Fitting a nanobody to a Nevskiaceae lipoprotein carrier

The nanobody covers a surface of the Nevskiaceae outer-membrane lipoprotein carrier protein built mostly from strands. Aromatic and aliphatic side chains lie along those strands, with several aspartates in and around the adjoining loops.

Target sequence: MKLRLFAALLGLASILPAHAEDPQTTLRKFVDGVQTLTADFSQVQSDEAGKVTGTSSGKIALSRPGKFRWTYEKPYAQLMVCDGKKIYLYDPDLAQVTVRSAEQALSGTPAALLSQKALLGDAYTLQDGGSENGASIVRLLPKSQDGDFKSIELWLSNGVPQRMRFHDQLGGKTDIRFTAIKTNPKIDAAQFSFTPPKGAEVVDGGG

Starting nanobody: QVQLQESGGGLVQPGGSLRLSCAASGTNLRFNSVGWYRQAPGKERELVASIINYFGTKYAESVEGRFTISRDNVKNTLYLQMNSLKPEDTAMYYCRDRTTGSWGQGTQVTVSS

The predicted pose of the binder on its target:
């Protein structure tokens, strides 16, 4: 008598995953698509157990290539400006300016990471970090084991950074969230220059 | 030239305290990422405490609550206050300027009855 084989196999072709966009293409959308950016930020630091150990907030401006202004407003005023050649670290409460070469930026600041071509260069191994709420996550693994961070995660939505997370060598985290984001606004060039205030001590930061 | 000189190590009983110092020249520790590392015999050198500028102080879980990293901006000196010391804290302790990559020569801490 007739043996009917039910071909209940047709659903197997539907389980093939869609091709994920590779991390370098995701980053390139940002680097190629955003020449200037302004935003507000909030920063939260936590220890290995997830206990909050500090919070900060302020503003960022960047202009490619390699120019940025990162302003901590709360709880303490601090300013970082890169004019493309030098980075100036200003602490008004201490009346001090530290000057470093822009090449030192890879060791120090979120704004330098976002503004530098090194984001696409040889300093990091890139990994797909998945997605969250419509943002693609790129995990950056520093090739040097001597830096401050084991890894960095960058959330990108349509080439626009939304969030950064820095994982330090001791299991702690620093989480930075951007709001009021404007892509490709006009920015006064004076935003990316810095003249030490009268009376401030200027020191070489070792670079 | 960056120079880092540790001091304050020694022999101490369990439960005791020591304060390590790291005097710096040729660099400004105030604006640098700095840390204390330790190396016990037969073990790899490990970070135990650091200051990452704008990202705050960080501690290894094994020393959290017992060790305190700090710096004196006038003296350009990094400190590690070590309280409630345990035999497993026995190690050579090194200061590092993580921004420049420079190391001190080390100071021995021995916790033994």
């Amino acid at each position: 008598m007739k043996l009917r084989l039910f071909a209940a196999l047709l659903g197997l072709a539907s389980i093939l995953p869609a091709h994920a966009e590779d991390p370098q293409t995701t980053l390139r959308k940002f680097v190629d698509g955003v020449q200037t950016l302004t935003a507000d930020f909030s920063q939260v630091q936590s220890d290995e157990a997830g206990k909050v150990t500090g919070t900060s907030s302020g503003k960022i401006a960047l202009s490619r290539p390699g120019k940025f202004r990162w302003t901590y407003e709360k709880p303490y005023a601090q300013l970082m400006v890169c004019d493309g050649k030098k980075i100036y670290l200003y602490d008004p409460d201490l009346a001090q300016v530290t000057v470093r070469s822009a090449e030192q930026a890879l060791s120090g600041t979120p704004a330098a990471l976002l503004s530098q071509k090194a984001l696409l260069g040889d300093a990091y191994t890139l990994q797909d970090g998945g997605s969250e709420n419509g943002a693609s996550i790129v995990r950056l693994l520093p090739k040097s084991q001597d830096g401050d961070f084991k890894s960095i995660e960058l959330w990108l939505s349509n080439g626009v950074p939304q969030r950064m997370r820095f994982h330090d060598q001791l299991g702690g985290k620093t989480d930075i969230r951007f709001t009021a984001i404007k892509t490709n606004p006009k920015i006064d060039a004076a935003q990316f220059s810095f003249t030490p205030p009268k009376g401030a001590e200027v020191v070489d930061g070792g670079g | 030239q960056v120079q880092l000189q540790e001091s304050g190590g020694g022999l101490v009983q369990p439960g005791g305290s020591l304060r390590l110092s790291c005097a710096a020249s040729g660099t400004n520790l105030r604006f640098n990422s700095v840390g204390w590392y330790r190396q016990a015999p037969g073990k790899e050198r490990e970070l135990v405490a650091s200051i990452i500028n704008y990202f705050g102080t960080k501690y290894a879980e094994s020393v959290e609550g017992r060790f305190t990293i700090s710096r004196d901006n006038v003296k350009n000196t990094l400190y590690l206050q070590m309280n409630s010391l345990k035999p497993e804290d026995t190690a050579m302790y090194y200061c590092r300027d993580r921004t420049t990559g420079s190391w001190g020569q080390g100071t021995q801490v021995t916790v033994s009855s």

Nothing here has been made or tested: all structures and outcomes are computed. Residues are numbered sequentially along each chain, not by an antibody scheme. Each mutant is built on, and compared with, the best design so far, called the template. Changes are always in the binder.

1. What happens with R30→G in CDR1 and I52→L, Y54→T and G56→F in CDR2? Result: the mutant ranks far worse, with no reliable pose. In the template, R30 hydrogen-bonds to the target's Q96, and Y54 rests against its Y72, Q78 and M80. Shrinking both may remove useful contact, but the four changes cannot be separated.

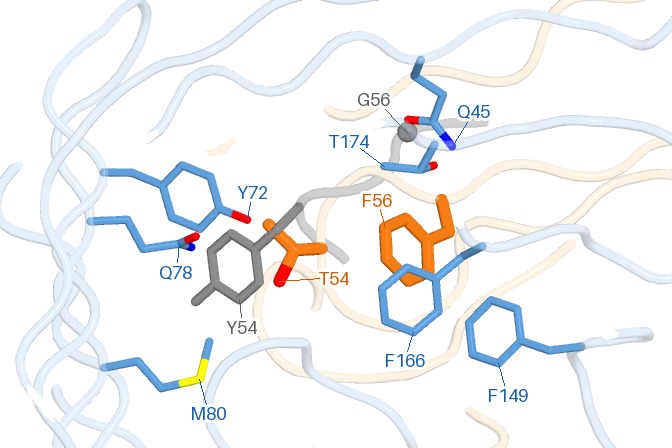
Y54→T and G56→F near target Q45, Y72 and M80, with old side chains gray, new ones orange and target residues blue. Throughout, dashed lines are the polar contacts of just the one model drawn; a bond that most other predictions lack is treated as absent in the text.

2. How about F31→R, S33→R, I52→Q and F55→G? Result: a large predicted loss, and the binder's placement is uncertain. The template's F55 nestles among target P110, F149, F166 and T174, with I52 also against F149. Glycine and glutamine are poor substitutes on such a greasy patch, which may be part of the cost.

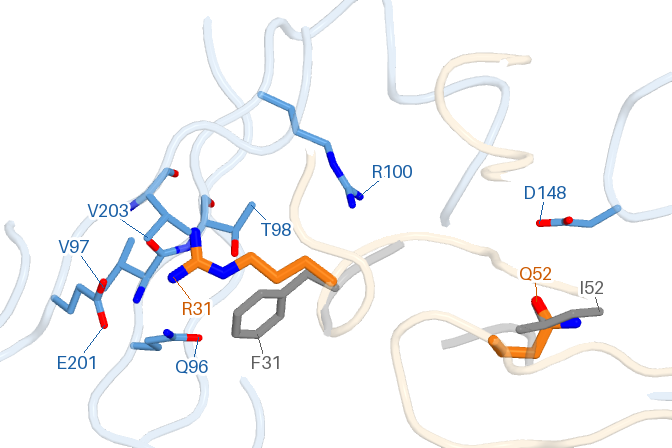
F31→R and I52→Q near target T98, R100 and D148, with the mutant laid onto the earlier pose.

3. What do N28→D, Y54→F and F55→V do? Result: the mutant comes out far behind in the prediction. No trustworthy pose emerges, so new contacts cannot be read. Valine is hydrophobic but may be too short for the space F55 fills, though the other changes could also contribute.

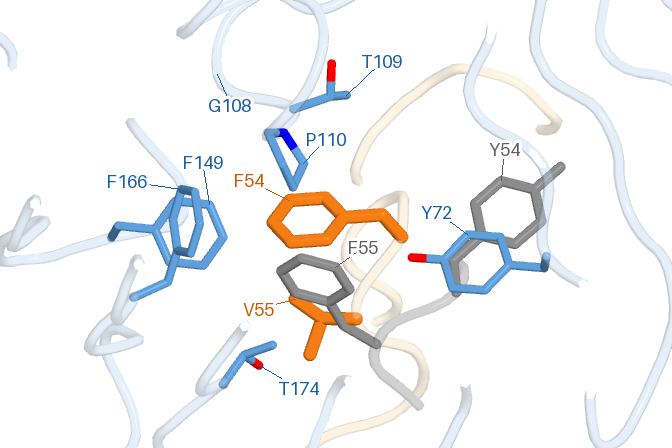
Y54→F and F55→V near target Y72, P110, F149 and F166.

4. What follows from S50→Y in CDR2? Result: this mutant is predicted to bind more tightly and becomes the template. Serine only grazes the target's L170. Tyrosine lies against D148, Q169 and L170 and hydrogen-bonds to the backbone of the first two. A long ring with a polar tip seems well suited to bridging these target loops.

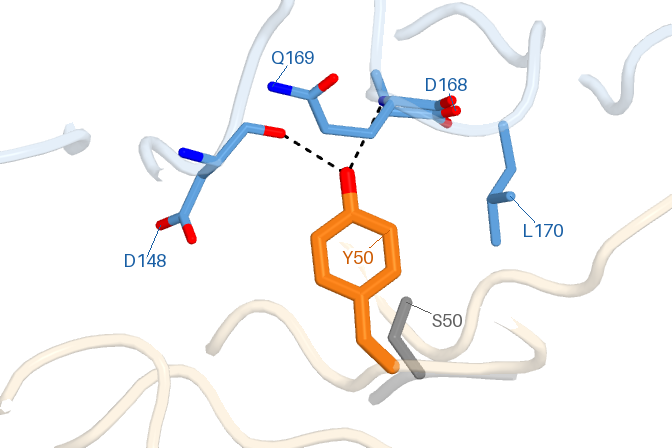
S50→Y beside target D148, D168, Q169 and L170.

5. What about N53→F, also in CDR2? Result: it ranks worse, and N53 stays. Asparagine just brushes the target's L89, whereas phenylalanine packs against M80 and L89. However, binder Y54 shifts from target Q78 toward T109 and P110, and binder N28 and F31 each lose a contact. The new ring may crowd its neighbors.

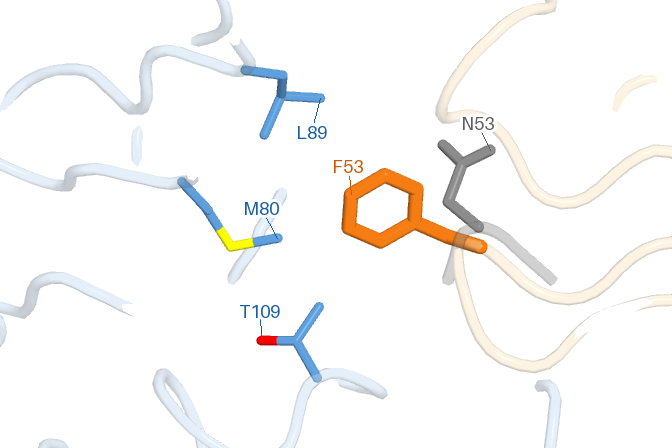
N53→F beside target M80, L89 and T109.

6. How do R30→H, F31→V and N53→L fare together? Result: a predicted gain, and all three enter the template. Position 30 gives up its salt bridge to target D91. V31 touches fewer residues than phenylalanine but adds a backbone hydrogen bond to target R100, while L53 still only skims L89. With more contacts lost than gained, the improvement has no clear explanation.

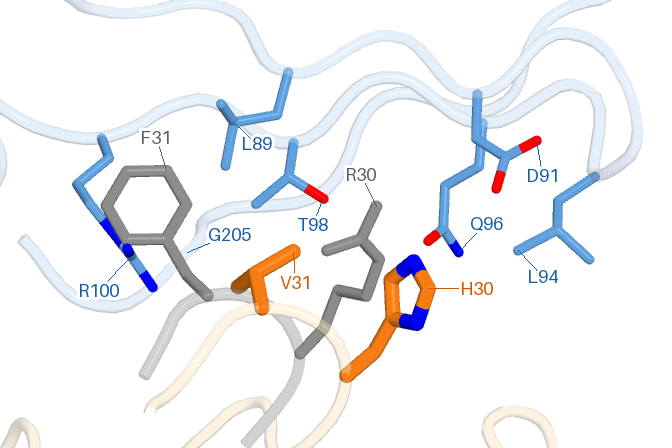
F31→V and R30→H near target L89, D91, T98 and R100.

7. What does the reversal H30→R do? Result: the ranking is about the same, so H30 remains. Arginine replaces histidine's glancing contacts with a salt bridge to target D91 and hydrogen bonds to Q96 and T98. Those bonds may only repay the cost of shedding water and fixing a flexible side chain in place.

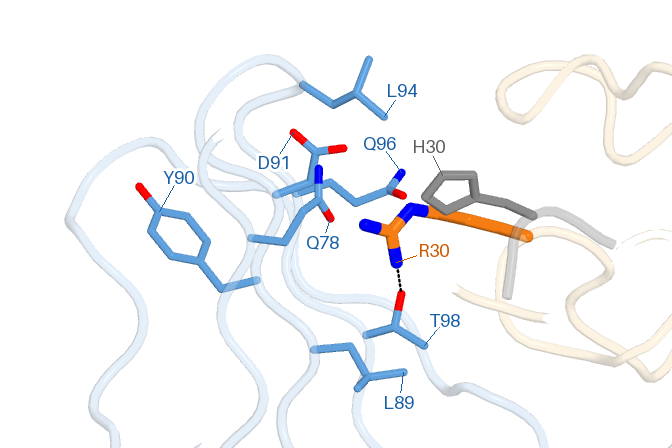
H30→R near target D91, Q96 and T98.

8. What comes of H30→N, Y54→R and, in CDR3, R96→N? Result: the mutant falls far behind in the prediction. It adopts a different pose, in which R54 pairs with target D148, away from tyrosine's old site at Y72 and M80. Position 96 loses its salt bridge to target D146. The new charge pair apparently cannot make up for the original fit.

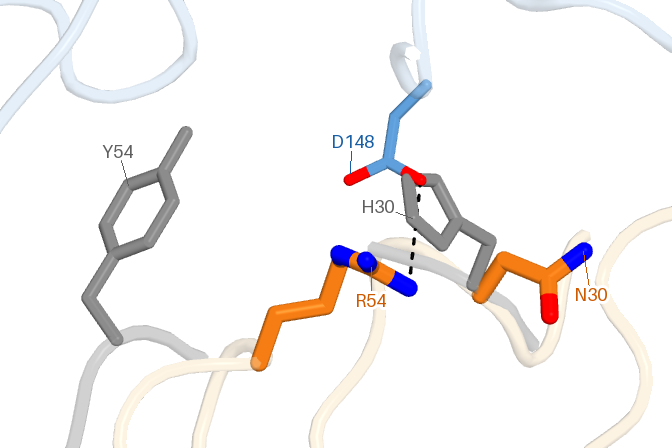
Y54→R and H30→N with target D148, the old binder laid onto the new pose.

9. How does CDR2 respond to I52→L, L53→V, Y54→M and F55→P? Result: the predicted loss is large. L52 keeps isoleucine's partners, but M54 takes over the target pocket of P110, F149, F166 and T174, while P55 moves against Y72. Binder R98 also loses its salt bridge to target D148. The rearranged loop probably fits less well, with methionine standing in for a ring.

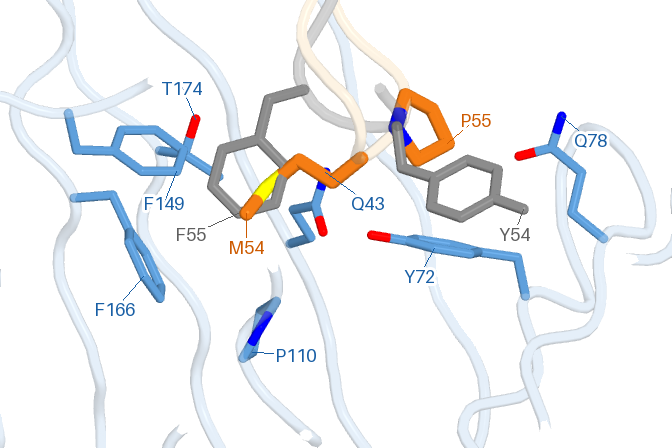
Y54→M and F55→P among target Y72, P110, F149 and F166.

10. What about N28→T in CDR1? Result: the prediction is essentially level, and the template keeps N28. Both small polar residues lightly touch target T98, V203 and D204. Threonine also grazes G205, and binder H30 gains a hydrogen bond to target Q96, with no evident benefit.

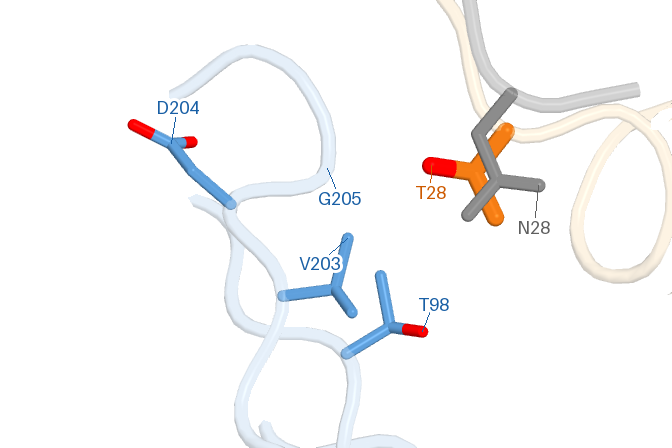
N28→T near target T98, V203, D204 and G205.

11. What happens with V31→F, L53→F, Y54→P and K58→S? Result: the mutant comes out ahead in the prediction and is the new template. F31 extends to target Y90 and D91 while keeping the backbone bond to R100. F53 now packs against target M80, L89, L106 and T109, and P54 against Y72, M80 and P110. S58 hydrogen-bonds to target D168 in place of a salt bridge. Phenylalanine at 53 ranked worse beside Y54, so compact proline may give it room, though no mutant isolates that pairing.

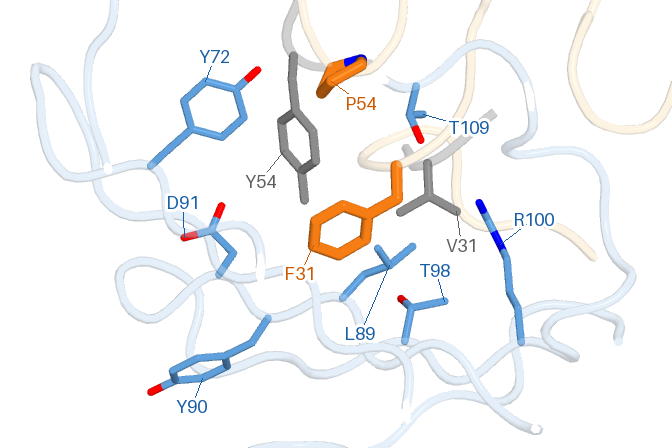
V31→F and Y54→P near target Y72, L89, Y90, D91 and T109.

12. What does F55→L do by itself? Result: it is predicted to bind more weakly, so F55 stays. Leucine still meets target P110, F149, F166 and T174 but misses I176, and binder G56 loses its backbone hydrogen bond to target Q45. The pocket seems to need the reach of a ring as well as hydrophobicity.

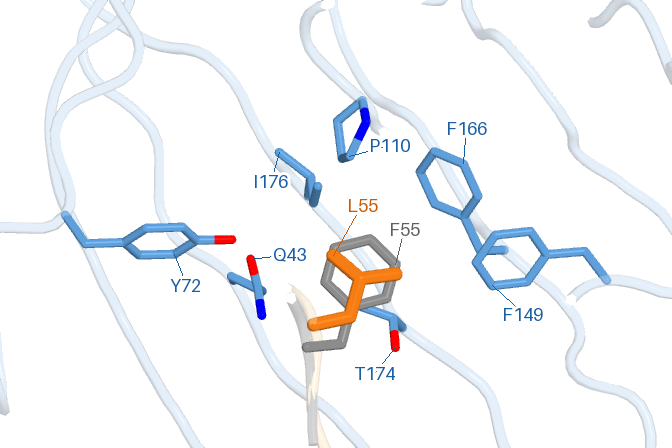
F55→L among target P110, F149, F166, T174 and I176.

13. How does N28→H fare? Result: it ranks about even, leaving the template as it is. N28, which now hydrogen-bonds to target Q96 and T98, gives way to a histidine resting on V203. As with threonine, this position appears tolerant.

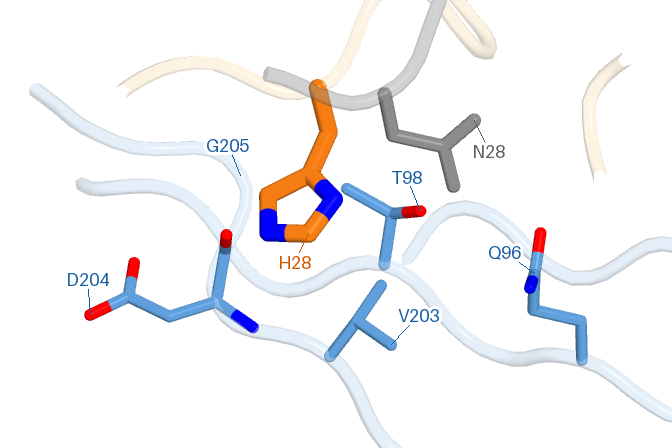
N28→H near target Q96, T98 and V203.

14. What follows from F31→V, G56→Y and R98→G? Result: the mutant ranks far worse. The pose shifts, V31 loses target L89, Y90 and D91, and binder H30 lets go of D91 and L94. Y56 gains contact with target D168, but G98 cannot keep arginine's bonds to target G147 and D148. Since an earlier template carried V31, the other two changes are plausible suspects.

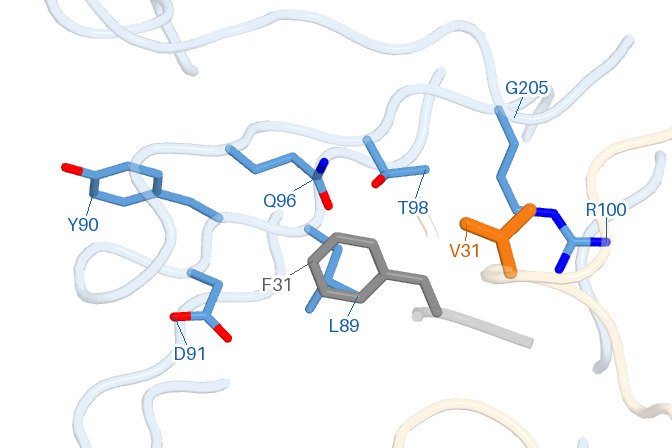
F31→V near target L89, Y90, D91, T98 and R100.

15. And what of N28→D, H30→G and Y50→S? Result: a large predicted loss. D28 keeps a hydrogen bond to target T98, but G30 abandons D91 and L94, and S50 retains only a light touch on L170. Undoing the tyrosine, which helped on its own, probably explains some of the drop.

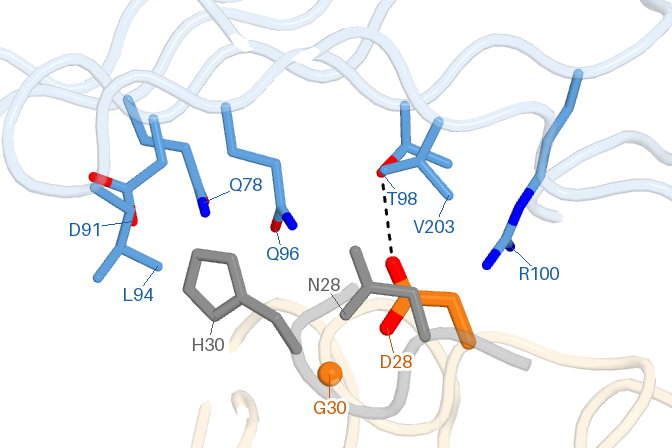
N28→D and H30→G near target D91, L94, Q96 and T98.

The best design overall is mutant 11, which ranks far better than the start and has a confidently predicted interface. Its net changes are R30→H, S50→Y, N53→F, Y54→P and K58→S.

Best design: QVQLQESGGGLVQPGGSLRLSCAASGTNLHFNSVGWYRQAPGKERELVAYIIFPFGTSYAESVEGRFTISRDNVKNTLYLQMNSLKPEDTAMYYCRDRTTGSWGQGTQVTVSS

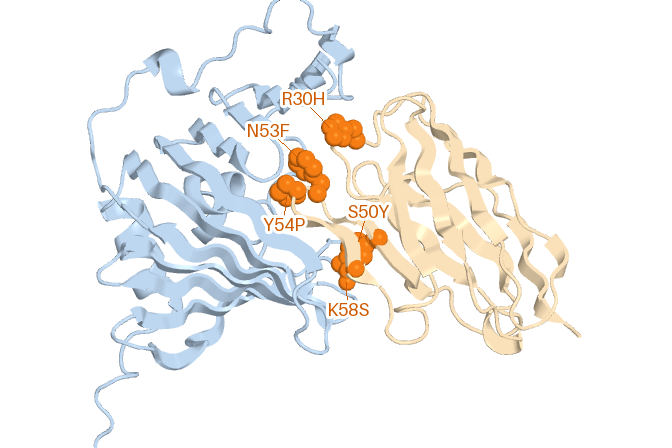
The final complex, with the target pale blue, the binder pale orange and side chains that differ from the start as orange spheres.

What does this target want from a binder? The predictions favor an interface centered on CDR2, with phenylalanine at 55 in the target's P110, F149 and F166 pocket and tyrosine at 50 reaching the backbone of its D148 and Q169. These two have the clearest single-change support. Phenylalanine at 53 suits target M80 and L89 in the design that also has proline at 54.

Around that core, the favored design uses hydrophobic F31 on target L89 and T98, polar S58 at target D168, and positive R98 at target D148, though none is tested alone. Positions 28 and 30 accept several polar side chains, and extra polar bonds at 30 bring no predicted gain. The predictions argue against shrinking 50 or 55, adding a ring at 53 alone beside Y54, and combinations that strip the CDR3 arginines or put bulk at 56.